# Reading an antibody interface with an HPr domain protein

A valine on one of the target's helices sits at the centre of this site, ringed by side chains from both antibody chains. The target is an HPr domain-containing protein from Exiguobacterium, and the binder is an antibody Fv. All structures and binding effects described here are computed predictions, not laboratory measurements.

Target sequence: MEKTYHVTVERGFATLLTRCAHFALAHNVVIRLDSFRLEPTPEALVEALALPIGTHTELRLTVNDDSTVDEFERFLSTYQL

Starting design: VH: QVQLQESGPGLVAPSQSLSITCTVSGFSDDTYLDNWVRQPPGKGLEWLGMILSQGYTFYNSALKSRLSISKDNSKSQVFLKMNSLHTDDTARYYCARIVSAEEPYWGQGTTLTVSS VL: DIVLTQSPASLSASVGETVTITCRASGNINNRLAWYQQKQGKSPQLLVYYASNLADGVPSRFSGSGSGTQYSLKINSLQPDDFGSYYCQHQGSSTLTFGGGTKLEIK

Predicted structure:
Amino acid sequence: MEKTYHVTVERGFATLLTRCAHFALAHNVVIRLDSFRLEPTPEALVEALALPIGTHTELRLTVNDDSTVDEFERFLSTYQL
Amino acid sequence: QVQLQESGPGLVAPSQSLSITCTVSGFSDDTYLDNWVRQPPGKGLEWLGMILSQGYTFYNSALKSRLSISKDNSKSQVFLKMNSLHTDDTARYYCARIVSAEEPYWGQGTTLTVSS
Amino acid sequence: DIVLTQSPASLSASVGETVTITCRASGNINNRLAWYQQKQGKSPQLLVYYASNLADGVPSRFSGSGSGTQYSLKINSLQPDDFGSYYCQHQGSSTLTFGGGTKLEIK
């Protein structure tokens, strides 16, 4: 299943995306910023910094397990959304 | 205010190495890209490479074998090293910090002349 | 690697004219394109980011447009201060690329 989270780009967004990439690896799930799959790579950081502050964009979580969705949402609640 | 200042040797002989330092002041930030860009006299801007706040580097593929970018966070400094200089490496060298798409910070640049 | 083809390479125009500079990318760059102005002896100055957003302090006579592989910078009602060089720039995930530049000269 796929869950979509609407987010606004703020300072610290690159840190959020880096942590999302590590979450995706740790839980063997896919997280996309728009169409770009987040992986724990330096390229993901560069992609995050290419978006202007104030941009409305989307994080998309592809997952087969509701408990992972709950865990991801708790993870996101520690960052401004 | 974020400020970038490049400093380098000014004049270097061919086949020698270049070292340029970019000193960043006025702000600390957790995530950014530090770029090196050069401009030969009367010519366009050429990207050389970048170092991410976490230390990863990317280089212009045409120059990669001669380039090294590093940093010292304790001194807020970013370094460009270029080996095996040619007269074609004569240019103004800039550092630029990208904090977000709307926040590039450029130094004023430093001129390198490669001449016998 | 993305290549940016900027045109024209040079342009002569009079104060009060409207000019358009184009930048074509070798592949889709998803609006990750900026426009810079550079005056002789100065560092590049950001005009437009993310294809169409005006940077702080840039006059509204500047505008950026385009998408995909085709982008443009338009300068309405040229002022004497607008003469200089213009560069498009793309931020890729592991590269940064400049167009070849456009020299805008007073006629």

Binder residues carry HC or LC, for heavy or light chain, and are numbered sequentially along each chain. Residues without a prefix belong to the target.

The central valine, V46, shares a largely nonpolar patch with P42, L45 and L49, covered at the start by HC L33, M50, L52 and F58. To one side, R11 pairs with HC D29 and HC E103. To the other, CDR-H3 and the light chain meet the loop bearing P52 and I53. Each step is compared with the reference, the best design up to that point.

Step 1. HC D30E in CDR-H1 and HC Y56A in CDR-H2 are together predicted to stabilize the complex. The aspartate has no lasting contact, whereas glutamate, one carbon longer, lies against T15 and forms a salt bridge with R19. HC A56 still meets P42 without the ring. The added reach may help, though the two effects are not separated. Both substitutions enter the reference.

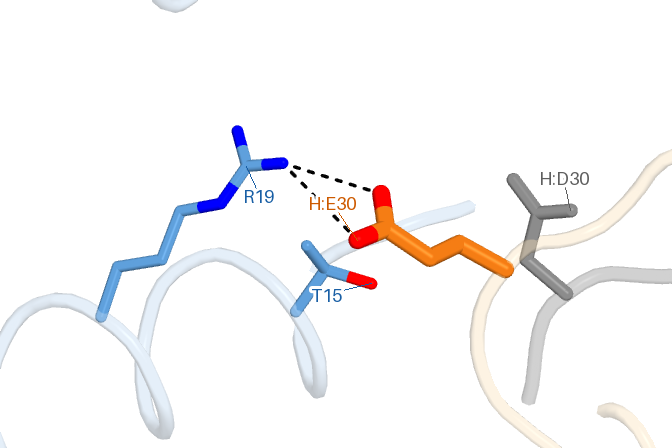
HC D30E beside T15 and R19, with the old side chain gray, the new one orange and target residues blue. In every panel, a dashed line is a polar contact in that particular model; the discussion ignores those that don't recur across predictions.

Step 2. With HC D29R in CDR-H1 and HC Y105S in CDR-H3, predicted affinity decreases. The salt bridge from HC D29 to R11 gives way to two positive charges close together, a likely source of repulsion. Serine also loses the tyrosine's faint contact with R11, and HC E102 loses its hydrogen bond to the I53 backbone. The reference stands.

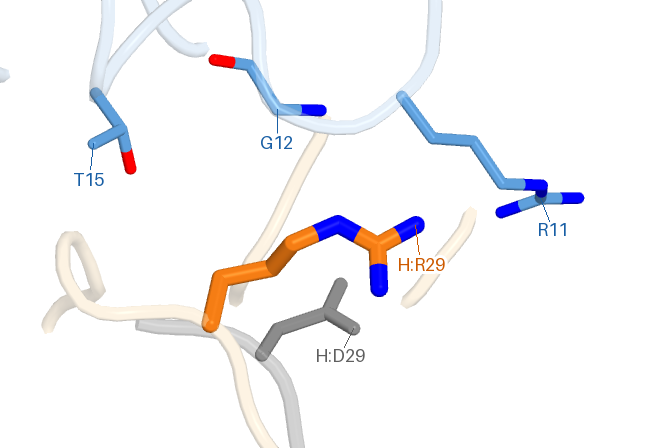
HC D29R near R11, G12 and T15.

Step 3. HC F27W in CDR-H1 and HC L52G in CDR-H2 make the modelled interface deteriorate sharply. The variant cannot be placed reliably on the target. In the reference, HC L52 spans P42, L45 and V46, so glycine probably leaves a hole over this patch. HC F27 has no regular target contact, but tryptophan could disturb its loop. Neither is kept.

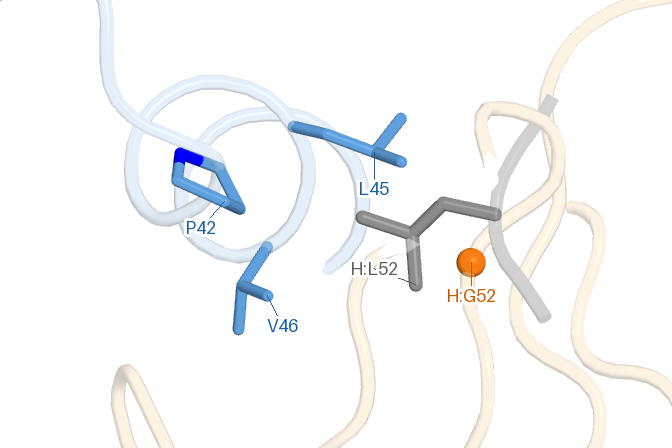
HC L52G with P42, L45 and V46.

Step 4. Combining HC E30M and HC Y32R, both in CDR-H1, is predicted to destabilize the complex greatly. No dependable binding position emerges. Methionine cannot form the salt bridge to R19, and arginine puts a charge where tyrosine grazes the nonpolar L49. Either could contribute, and both are dropped.

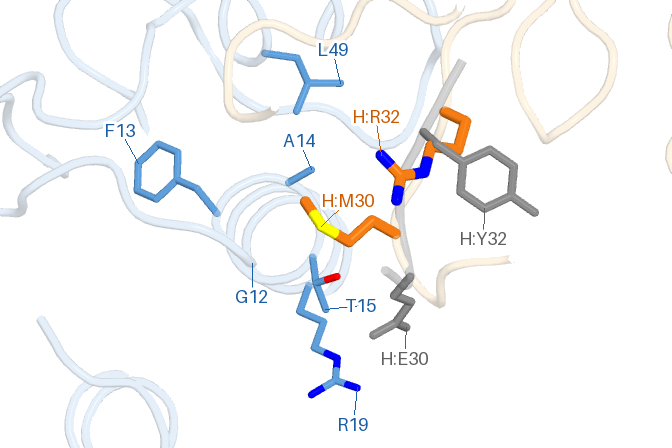
HC E30M and HC Y32R among target residues including T15, R19 and L49.

Step 5. After HC L33M in CDR-H1 and HC L52W in CDR-H2, predicted affinity decreases steeply. The original leucines both touch V46, with HC L33 also reaching L49. The replacements remain hydrophobic, yet the variant's placement is uncertain. Shape may therefore matter, with tryptophan perhaps too bulky. The leucines stay.

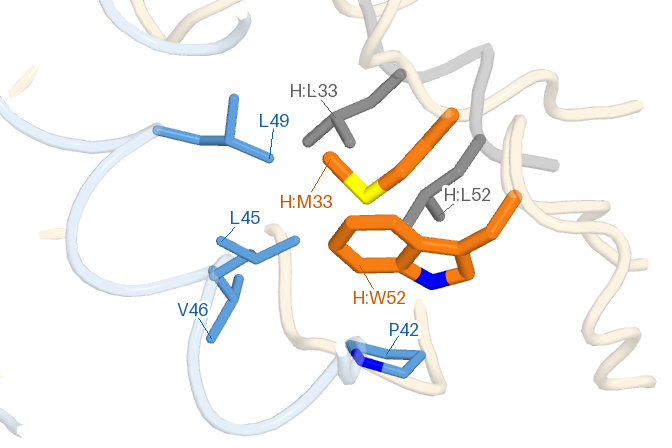
HC L52W and HC L33M around P42, L45, V46 and L49.

Step 6. HC Q54D in CDR-H2 and HC A101S in CDR-H3 are predicted to destabilize the complex severely. The new geometry is too uncertain to read. In the reference, HC Q54 rests against L45, while HC A101 touches A50 and shares a backbone hydrogen bond with L49. A charge and a hydroxyl may be poorly suited to these nonpolar neighbours. The pair is discarded.

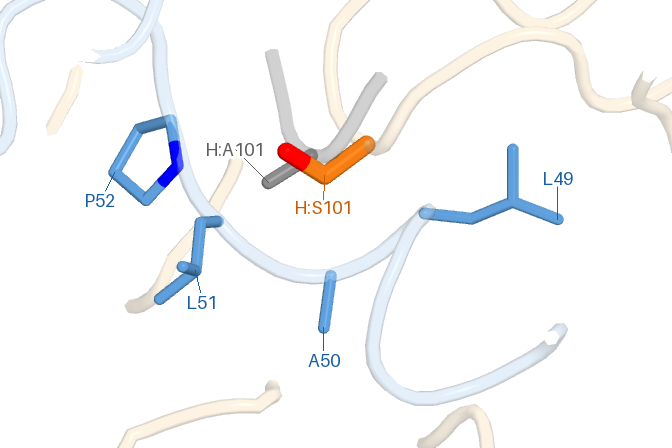
HC A101S alongside L49, A50, L51 and P52.

Step 7. The substitutions are HC L52P in CDR-H2 and HC I98L in CDR-H3, and the modelled interface deteriorates. No trustworthy arrangement is found. Proline restricts the backbone and probably cannot cover P42, L45 and V46 as leucine does. HC I98 only brushes L49, so its replacement seems the milder change. The reference is retained.

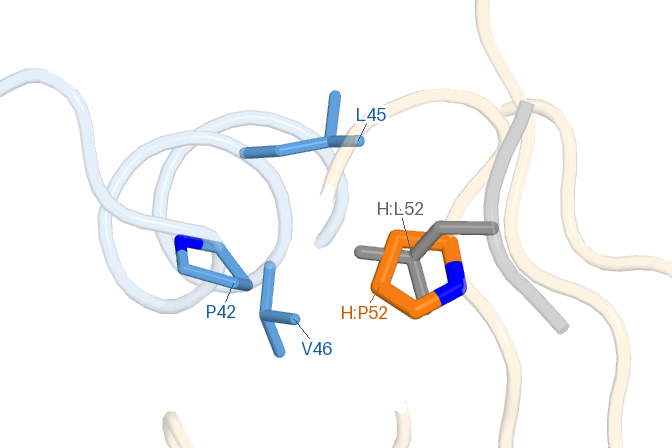
HC L52P facing P42, L45 and V46.

Step 8. HC E30D in CDR-H1 with HC I98V in CDR-H3 leaves predicted affinity essentially unchanged. Aspartate loses the R19 salt bridge and only grazes T15, while valine keeps the marginal contact with L49. The bridge thus appears dispensable here, unless valine compensates in some way the contacts do not show. The reference keeps HC E30 and HC I98.

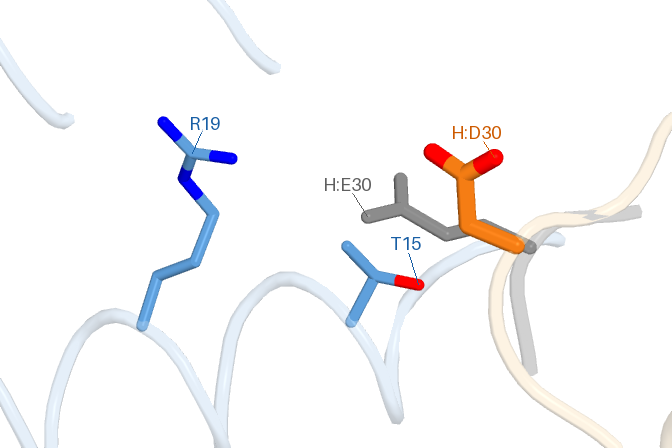
HC E30D near T15 and R19.

Step 9. HC E102S, alone in CDR-H3, is predicted to stabilize the complex. Glutamate lies against I53 and hydrogen bonds to its backbone, whereas serine just skims it. Meanwhile HC E103 fits more closely against R11, and HC Q54 leaves L45. Holding a carboxylate beside a nonpolar loop may cost more than the hydrogen bond returns. HC S102 joins the reference.

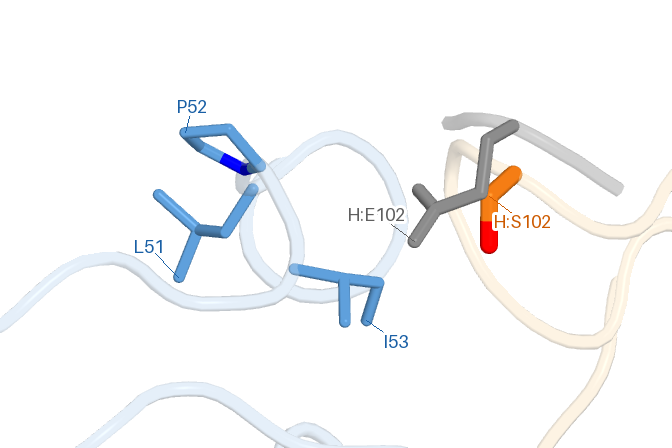
HC E102S beside L51, P52 and I53.

Step 10. With HC F58W in CDR-H2, the modelled interface deteriorates. Tryptophan keeps the phenylalanine's contacts with P42 and E43 and adds V46. However, HC L33 leaves L49, and HC T31 loses L45 and trades a hydrogen bond with T15 for one with T18. The larger ring seems to shift the binder at its neighbours' expense. Phenylalanine stays.

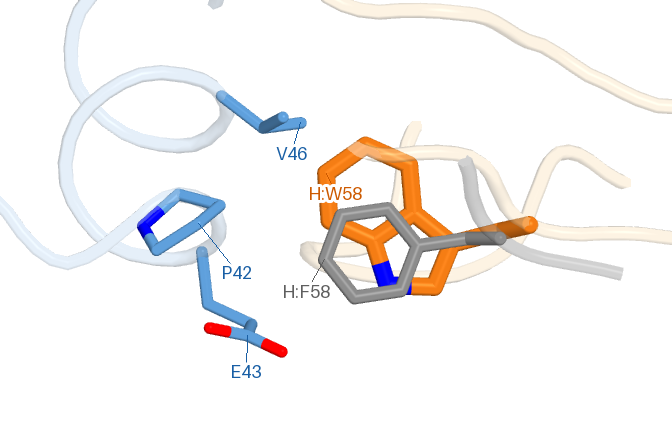
HC F58W against P42, E43 and V46.

Step 11. HC E30D in CDR-H1 and HC S102E in CDR-H3 restore two starting residues, and predicted affinity decreases markedly. HC D30 loses both T15 and R19, and HC E102 settles against P52 without its former hydrogen bond to I53. HC T31 also lets go of T15. This agrees with step 9 in favoring serine, though the shorter acid may share the cost. Neither reversal is kept.

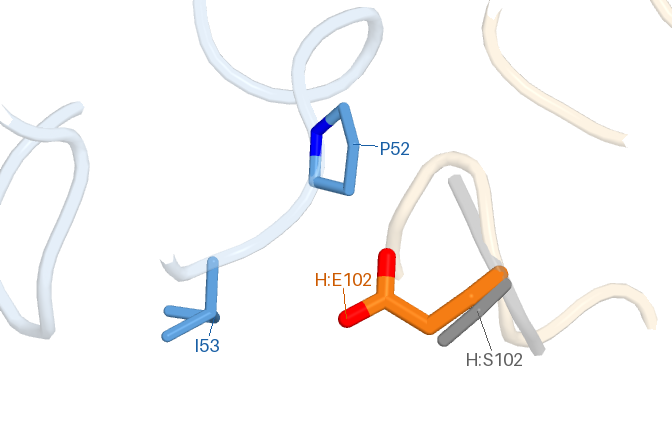
HC S102E near P52 and I53, with the old binder laid onto the new pose.

Step 12. HC Y105L in CDR-H3 is predicted to destabilize the complex. Tyrosine makes only a glancing contact with R11, and leucine makes no consistent one. So small a loss hardly explains the result, and the ring may instead support the loop's shape. Tyrosine remains.

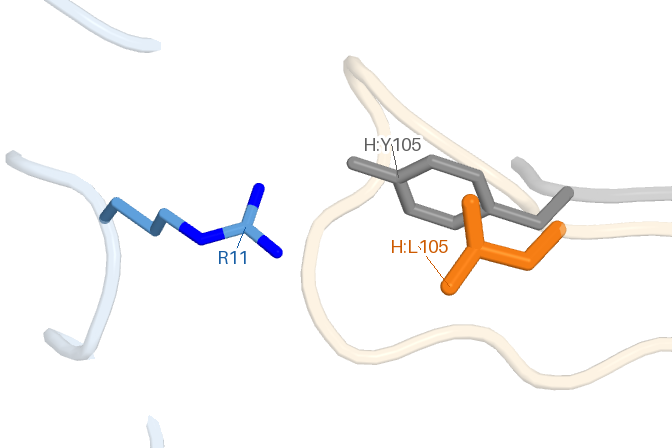
HC Y105L with R11.

Step 13. When HC D29N and HC L33R are made in CDR-H1, the modelled interface deteriorates badly. The binder has no well-defined position. Asparagine removes the charge that pairs with R11, and arginine brings a charge to the nonpolar V46 and L49. Both are plausible causes, and the reference is unchanged.

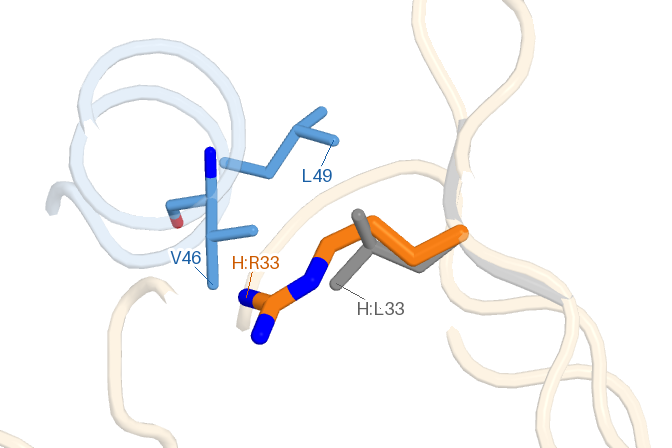
HC L33R near V46 and L49, with the variant laid onto the earlier design's pose.

Step 14. HC S100R in CDR-H3 and LC S94D in CDR-L3 are predicted to destabilize the complex strongly. The variant's placement is unreliable. In the reference, HC S100 lightly touches L49 and I53, where arginine may lack room. LC S94 skirts E43, which could repel an aspartate. Both serines stay.

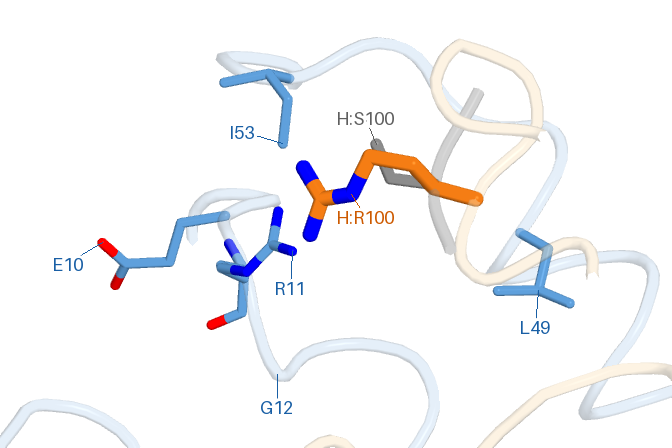
HC S100R among target residues including R11, L49 and I53.

Step 15. For HC E30A in CDR-H1 with LC Y50R in CDR-L2, predicted affinity decreases substantially. Alanine gives up R19 and most of the contact with T15, while arginine still meets P52. More tellingly, HC L33, M50 and L52 all lose V46. The binder appears to slip off the central patch, though which substitution drives this is unclear. Both are set aside.

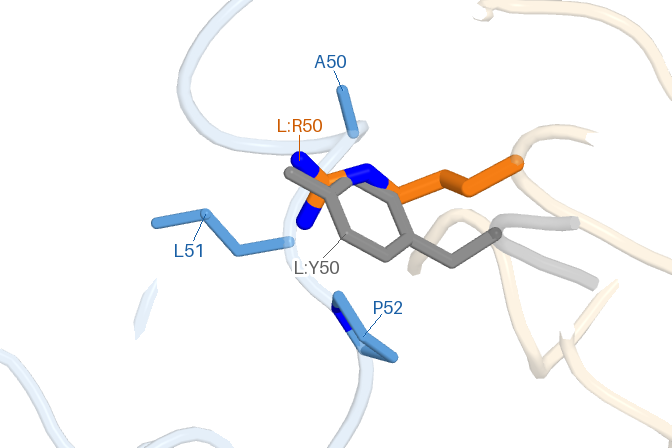
LC Y50R beside A50, L51 and P52.

Step 16. Under HC M50F in CDR-H2 and LC N53L in CDR-L2, the modelled interface deteriorates. Phenylalanine keeps the contact with V46, and leucine sits more firmly against P52 than asparagine does, but HC L33 loses V46. The rigid ring may fit less well than flexible methionine. Neither is adopted.

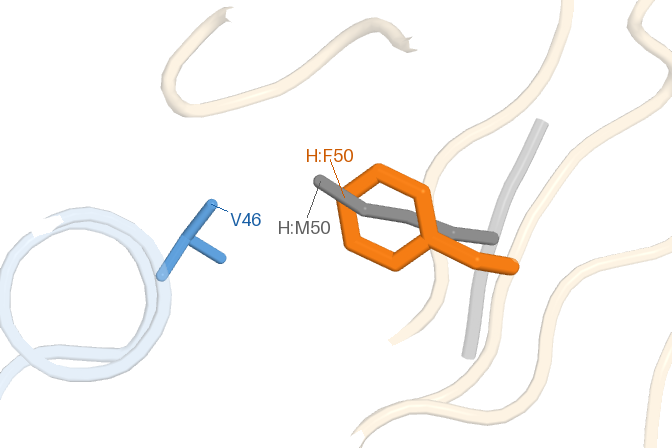
HC M50F facing V46.

Step 17. With HC I98R in CDR-H3 and LC R32Q in CDR-L1, predicted affinity increases. Where isoleucine only brushes L49, arginine donates a hydrogen bond to its backbone, and framework residue LC Y49 gains contact with I53. Glutamine gives up the salt bridge to E47, LC S93 leaves E43 and E47, and HC L33 leaves V46. The new hydrogen bond may outweigh these losses, but neither substitution is tested alone. Both enter the reference.

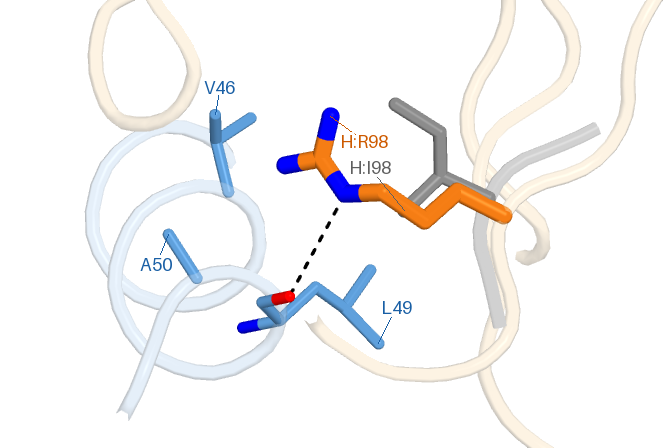
HC I98R near V46, L49 and A50.

Step 18. HC F27M in CDR-H1 and LC G92D in CDR-L3 are predicted to destabilize the complex considerably. Methionine loses a faint contact with R11, and HC D29 loses its salt bridge there, while HC T31 rearranges its hydrogen bonds. Glycine lies near V46, E47 and A50, but aspartate grazes only V46, perhaps repelled by E47. The reference holds.

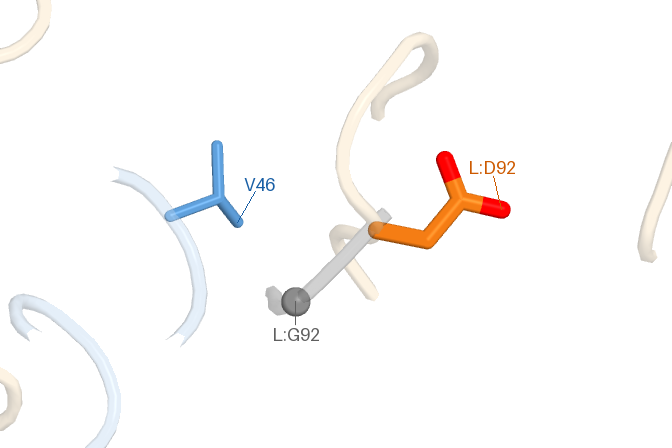
HC F27M is not shown in this view of LC G92D near V46, with the old binder laid onto the new pose.

The best design overall comes from step 17 and carries HC D30E, HC Y56A, HC I98R, HC E102S and LC R32Q. Its interface is modelled with confidence, and its predicted affinity is far above that of the start.

Final design: VH: QVQLQESGPGLVAPSQSLSITCTVSGFSDETYLDNWVRQPPGKGLEWLGMILSQGATFYNSALKSRLSISKDNSKSQVFLKMNSLHTDDTARYYCARRVSASEPYWGQGTTLTVSS VL: DIVLTQSPASLSASVGETVTITCRASGNINNQLAWYQQKQGKSPQLLVYYASNLADGVPSRFSGSGSGTQYSLKINSLQPDDFGSYYCQHQGSSTLTFGGGTKLEIK

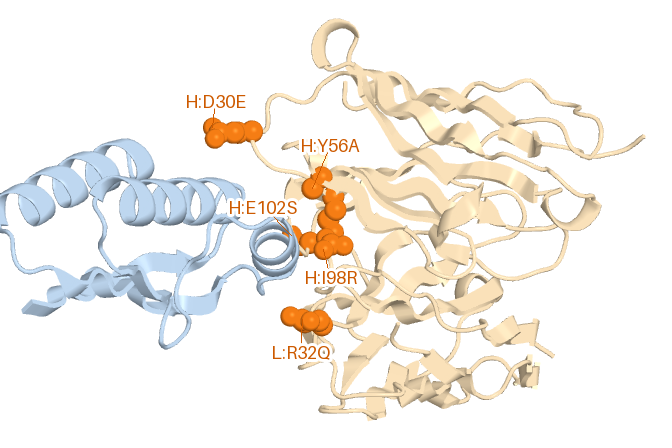
The final complex, with the target pale blue, the binder pale orange and side chains that differ from the start as orange spheres.

The predictions favor a close, moderately sized hydrophobic cover for P42, L45, V46 and L49, supplied by HC L33, M50, L52 and F58. They favor acids at HC 29 and HC 103 for R11 and threonine at HC 31 for T15. Glutamate at HC 30 reaches R19, although that bridge is not always needed. The L49 backbone takes hydrogen bonds from HC R98 and the backbone of HC A101, while LC Y49 and LC Y50 cover I53 and P52. Serine is preferred to glutamate at HC 102, and tyrosine to leucine at HC 105.

The predictions disfavor larger rings or cavities over the central patch, positive charge facing R11, and new acids near E43 or E47. Most of these warnings come from paired substitutions, so they are less certain than the single changes at HC 58, HC 102 and HC 105.